The target is a putative AraC-type regulatory protein from Enterobacteriaceae: MISDKSVEKLLGKLSREIAQRTPCTGDFPTAVEGLELFRRNEPASPVSCLVPPSIVLVADGAKIMWVGGEPYEYNAEKFLITSLDLPASSEVLQASATRPCVGVAYKLDQRVLDGINCTGKPAARQKTRRGNGCRDRYSY

The starting binder is a 113-residue nanobody: QVQLQESGGGLVQAGGSLRLSCAASGNISGLDLRGWYRQAPGKEREFVAAIYKETRTFYADSVKGRFTISRDNAKNTVYLQMNSLKPEDTAVYYCASPNGEYWGQGTQVTVSS

Predicted starting complex, target first:
Amino acid sequence: MISDKSVEKLLGKLSREIAQRTPCTGDFPTAVEGLELFRRNEPASPVSCLVPPSIVLVADGAKIMWVGGEPYEYNAEKFLITSLDLPASSEVLQASATRPCVGVAYKLDQRVLDGINCTGKPAARQKTRRGNGCRDRYSY
Amino acid sequence: QVQLQESGGGLVQAGGSLRLSCAASGNISGLDLRGWYRQAPGKEREFVAAIYKETRTFYADSVKGRFTISRDNAKNTVYLQMNSLKPEDTAVYYCASPNGEYWGQGTQVTVSS
């Protein structure tokens, strides 16, 4: 086999594809049910939430998930898998407008949909559009 | 490929201070988040403090204001300065790398009343 299959090269391509499809900080649904892209342009303080069962891959940047008071860093070398709804908080550790934290989340449980944020409260009525995804209330 | 070595534990009276050190060796590239955990007998391990890269620090509420984590990148060493020690701080203290992939052997801290 002649192809170069290095994980680093594939992650670089993935991060560029995500960045092209995420115009701002937010979560962006895709045509695949349960699959979202995310972008974070700046580091952010932790937001408490109920984290749904999901698989989260960070293609560029770094994040930390606080579960039971313990930190779990996830980045391009370490993805996050949660198997049950978790009370947790998420924090963006490494991101900038020129090099955003970008990634993919696949939700295994569809109960956590539009209208619920990481604080566990329904999202306030706002001009935010679900298909647009540009908002700051997400924590994965 | 990464080795973590704790030092600085011991017996101290309540109100006293200790400084723990965690030297890292091996392939330490990518050890951006470094931290301290502790485990008292019969209890689950709990998070104490962490430092991300140069200066971003995190503390458990039970130690905030008394403990200070710091890092010397030239020596690849992380320090935990523990002040105003209490008997409930008695535990084996472990340093660890991100997500617990690498752990030190632990160092005993005993705080007598």

The site lies mostly on strands, where target I64, W66, P71, Y72 and L93 offer nonpolar surface among acidic E70, E73 and E91, polar Q94 and a loop lysine, K78. Numbering is sequential along each chain, not by an antibody scheme. All structures and changes in binding are computed predictions, unconfirmed by experiment. Each round edits the template, the best nanobody so far.

## Round 1: Y52W, F58Y

In CDR2, Y52 rests on target L93 and hydrogen-bonds to Q94, while F58 lies against target W66, E91 and L93. The pair of edits ranks better and enters the template. W52 covers target L93 and Q94 and hydrogen-bonds to E73; Y58 contacts target I64 and W66 and hydrogen-bonds to E91. Both rings offer a donor to an acid beside nonpolar surface, which probably helps, though neither edit can be credited alone.

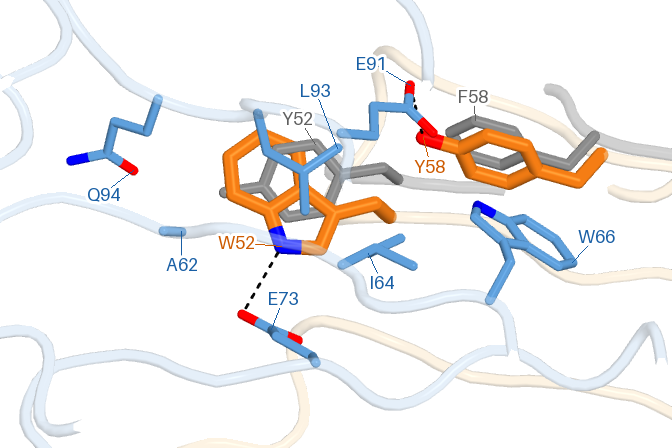
Y52W and F58Y near target I64, W66, E73, E91 and L93, with old side chains gray, new ones orange and target residues blue. In every panel, a dashed line is a polar contact in that particular model; only those that persist from model to model count as bonds in the text.

## Round 2: K53R, R56A

Binder K53 hydrogen-bonds to target Q94. R56 forms a salt bridge with target E91, leans on L93 and bonds to its backbone. The calculation strongly disfavors this variant and cannot place it reliably. Alanine has neither arginine's charge nor its reach, so the missing bridge is a likely cause.

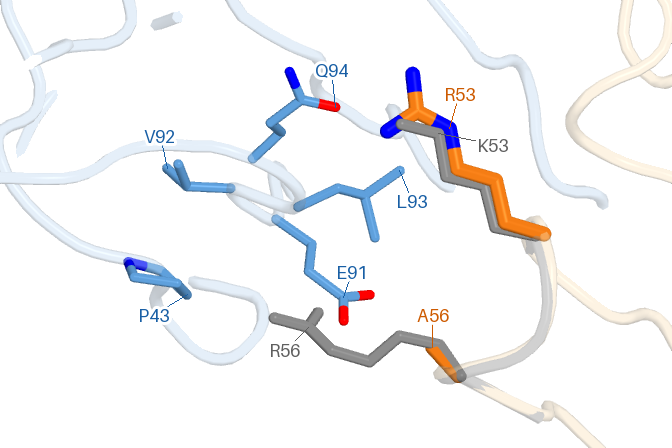
K53R and R56A, overlaid on the earlier pose, near target E91, L93 and Q94.

## Round 3: L33V, R56L

L33, in CDR1, touches target I64, P71 and E73, and R56 pairs with target E91. This design ranks far worse, with no dependable binding mode. Leucine cannot pair with an acid, and the shorter valine may leave a gap.

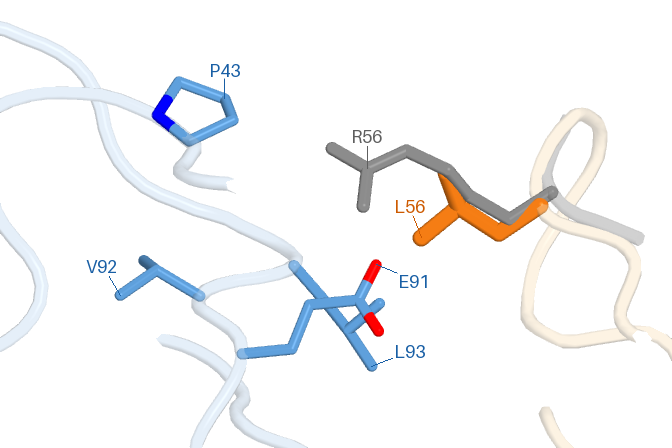
R56L, overlaid on the earlier pose, near target E91 and L93.

## Round 4: A50L, E101I

A50 only grazes target P71. CDR3's E101, which bridges to target K78 in the starting design, now hardly reaches it. The result is much worse in rank, and its placement is uncertain. Such light contacts explain little, although leucine may be too bulky at position 50.

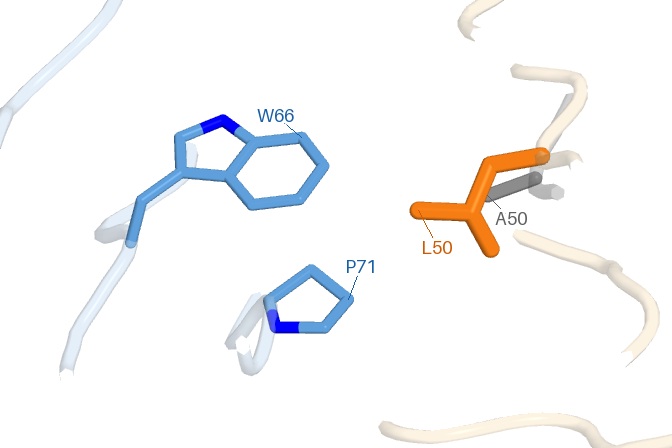
A50L beside target W66 and P71.

## Round 5: D32N, P98D

CDR1's D32 sits near the like-charged target E73, and CDR3's P98 just brushes target K78. These edits are strongly favored by the calculation, and both are carried forward. N32 lightly touches target E73 and N75, while D98 forms a salt bridge with target K78. The gain plausibly comes from removing a repulsion, adding an attraction, or both.

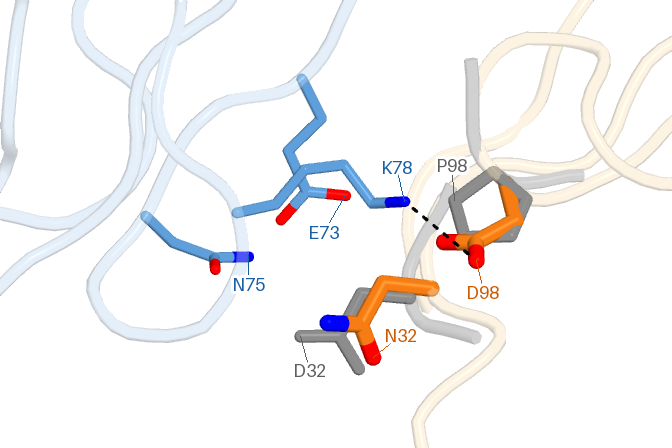
D32N and P98D with target E73, N75 and K78.

## Round 6: L33I, R56K, Y58W

L33 and Y58 both contact target I64, while R56 and Y58 both bond to target E91. Although each edit keeps its chemical class, the variant ranks far worse. No trustworthy pose emerges. Exact shape may matter here: isoleucine branches earlier, lysine lacks arginine's broad donor group, and tryptophan has no hydroxyl.

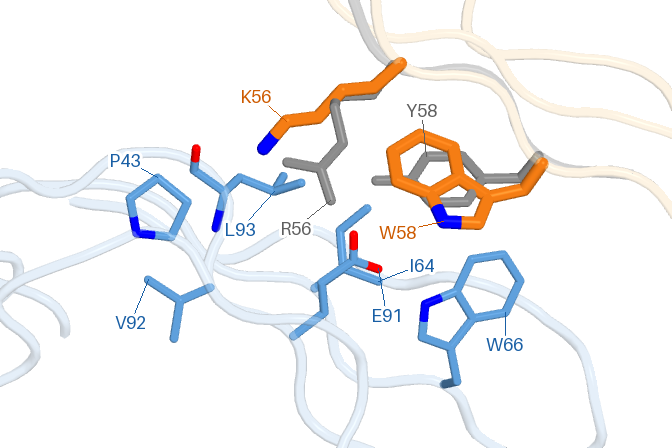
R56K and Y58W, overlaid on the earlier pose, near target I64, W66 and E91.

## Round 7: L33R, Y58M, N99Y

L33 meets target I64 and P71, and Y58 meets target W66 and E91. N99 lies against target Y72 and hydrogen-bonds to the E73 backbone. The combination is heavily disfavored, leaving its contacts unresolved. Possible costs include a charge against nonpolar surface, a lost ring at 58 and excess bulk at 99.

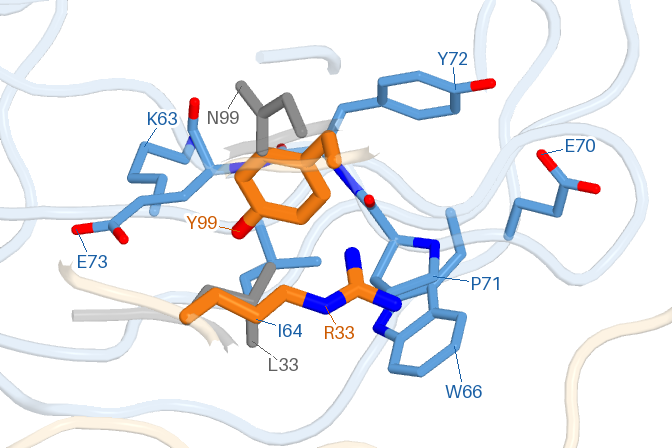
L33R and N99Y, overlaid on the earlier pose, near target I64, P71, Y72 and E73.

## Round 8: N32F, R56E, D98T

N32 skims target E73 and N75, while R56 and D98 bridge to target E91 and K78, respectively. The design ranks far below the template and has no reliable pose. Both bridges are presumably lost, and E56 would face another acid.

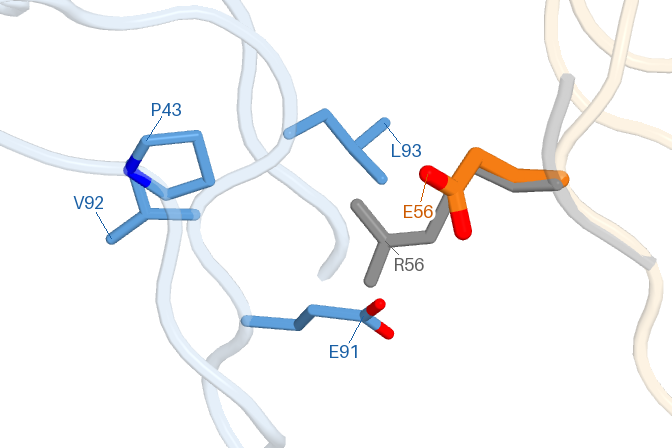
R56E, overlaid on the earlier pose, near target E91 and L93.

## Round 9: I28T, G100R, E101L

None of these three residues holds a steady target contact in the template. The variant ranks better and becomes the new template. R100 forms a salt bridge with target E70, hydrogen-bonds to the P71 backbone and lies along P71 and Y72. T28 and L101 still make no lasting contact, so arginine is the likeliest contributor, though it is not tested alone.

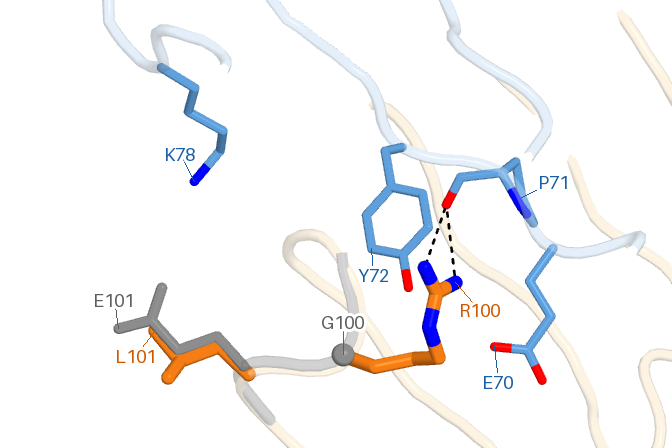
G100R and E101L with target E70, P71, Y72 and K78.

## Round 10: D98Y, N99G

D98 pairs with target K78, and N99 engages target Y72 and the E73 backbone. Replacing them ranks far worse. Y98 touches target K78 and bonds to it through the binder backbone, but without a salt bridge. G99 makes only glancing contacts, and R100 loses its hydrogen bond to target P71, suggesting that these CDR3 neighbors support one another.

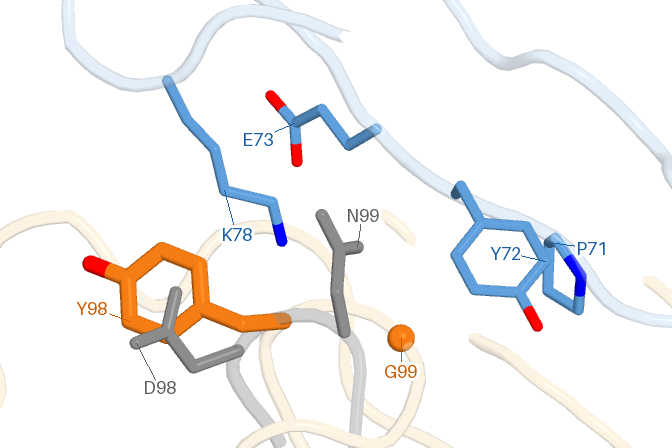
D98Y and N99G with target P71, Y72, E73 and K78.

## Round 11: W52Y, R100K

W52 bonds to target E73 and covers L93 and Q94; R100 spans target E70, P71 and Y72. The calculation disfavors the pair. Y52 keeps target L93 but bonds to Q94 instead of E73, which gains a bond from binder N32. K100 keeps the bridge to target E70 and bonds to Y72, but loses P71. The broader tryptophan and arginine side chains may simply fit more fully.

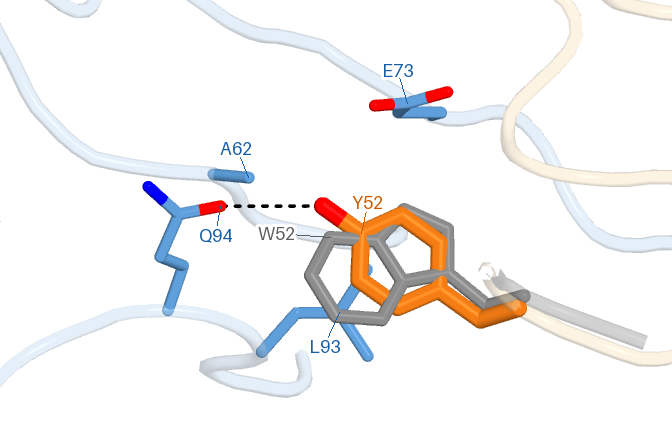
W52Y among target A62, E73, L93 and Q94.

## Round 12: L33M, W52F

L33 contacts target I64, P71 and E73, and W52 donates a hydrogen bond to that same E73. This variant ranks much worse. M33 retains only target I64, F52 touches target E73 and L93 without a hydrogen bond, and R56 slips off target L93. Thinner packing and the missing donor could both contribute.

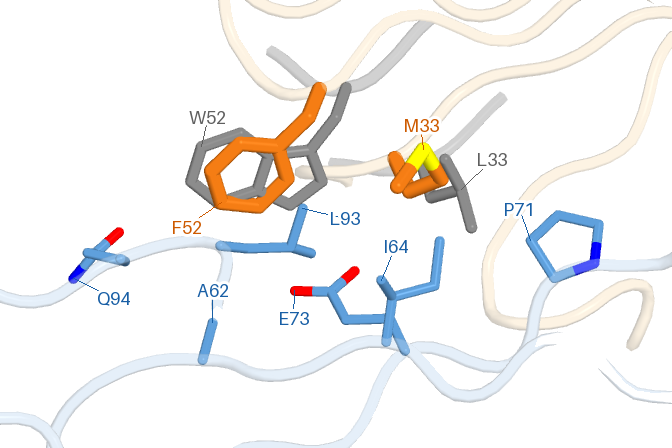
L33M and W52F near target I64, P71, E73 and L93.

## Round 13: W52L, D98Q

W52 sits against target E73, L93 and Q94, while D98 balances the charge of target K78. The edits are strongly disfavored, and the model settles on no clear arrangement. Leucine lacks both ring and donor, and glutamine is neutral, so two separate anchors probably suffer.

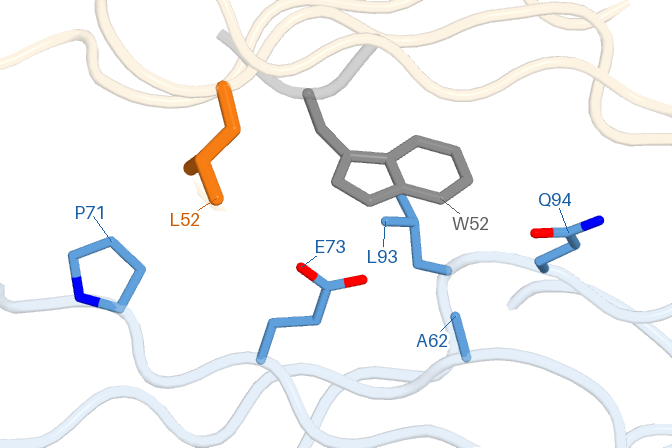
W52L near target P71, E73, L93 and Q94.

## Round 14: W52Y, R100P

W52 supplies a hydrogen bond to target E73, and R100 a salt bridge to target E70. The design ranks far worse. Y52 behaves as in round 11, P100 touches only target Y72, and N99 shifts from target Y72 toward K78. Since round 11 shares W52Y, the steeper drop points to proline versus lysine, probably through lost charge or a constrained loop.

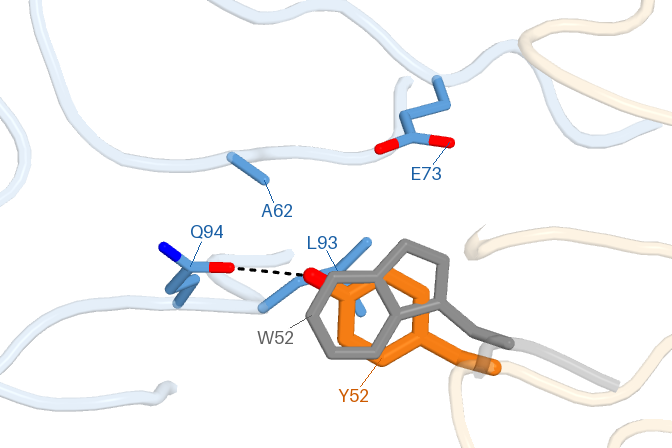
W52Y beside target A62, E73, L93 and Q94.

## Round 15: L33V, Y58H, R100K

L33 and R100 both lie against target P71, while Y58 covers target I64 and W66 and bonds to E91. The calculation heavily disfavors the trio and gives no credible pose. All three side chains shrink, which may loosen the fit, but their effects cannot be separated.

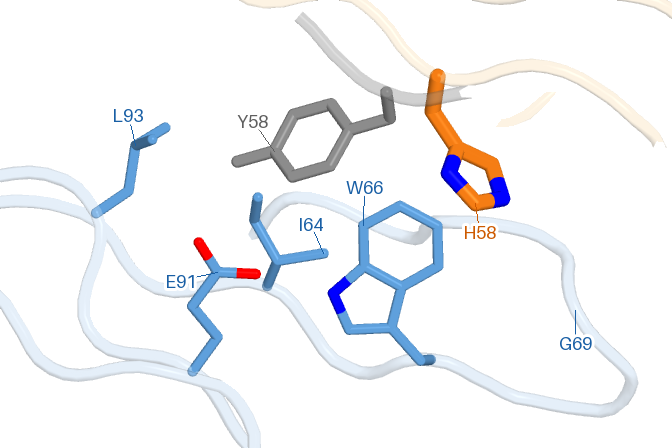
Y58H near target I64, W66, E91 and L93.

## Round 16: R56D, Y58I

R56 and Y58 converge on target E91, also touching target L93 and W66, respectively. This pair ranks far below the template, and its geometry is undetermined. Aspartate would likely repel target E91, and isoleucine cannot replace tyrosine's hydrogen bond.

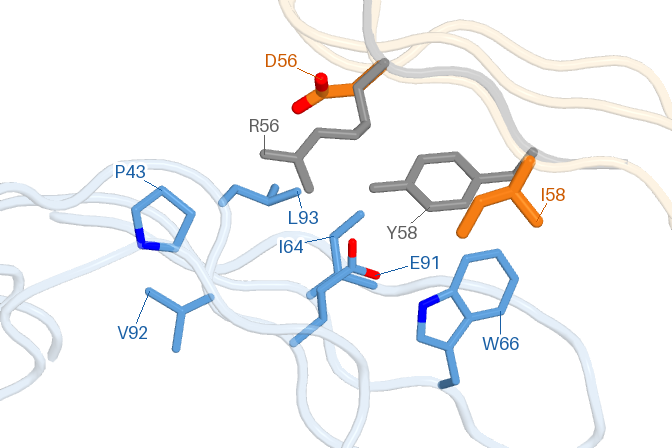
R56D and Y58I, overlaid on the earlier pose, near target W66, E91 and L93.

## The final design

The best design overall is the template from round 9: QVQLQESGGGLVQAGGSLRLSCAASGNTSGLNLRGWYRQAPGKEREFVAAIWKETRTYYADSVKGRFTISRDNAKNTVYLQMNSLKPEDTAVYYCASDNRLYWGQGTQVTVSS

It carries I28T, D32N, Y52W, F58Y, P98D, G100R and E101L, ranks far better than the start, and has a confidently predicted interface.

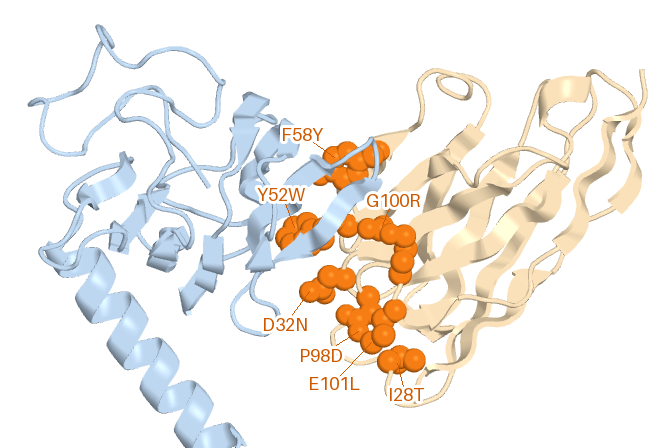
The final complex, with the target pale blue, the binder pale orange and side chains that differ from the start as orange spheres.

The predictions favor a binder that covers the nonpolar surface while answering each nearby charge. That means rings with donors, W52 toward target E73 and Y58 toward target E91, and leucine at 33 against target I64 and P71. R56, D98 and R100 pair with target E91, K78 and E70, respectively, while neutral N32 sits by target E73 and N99 bonds to its backbone. Framework Y37 and R45 meet target E70, and F47 meets target W66 and P71, though no edit tests these three.

The calculation disfavors designs with acids facing target E73 or E91, lost salt bridges or smaller side chains at 52 and 58. Every variant replacing L33 or R56 ranks far worse, even with similar residues. Because edits always come in groups, these preferences for single positions remain inferences.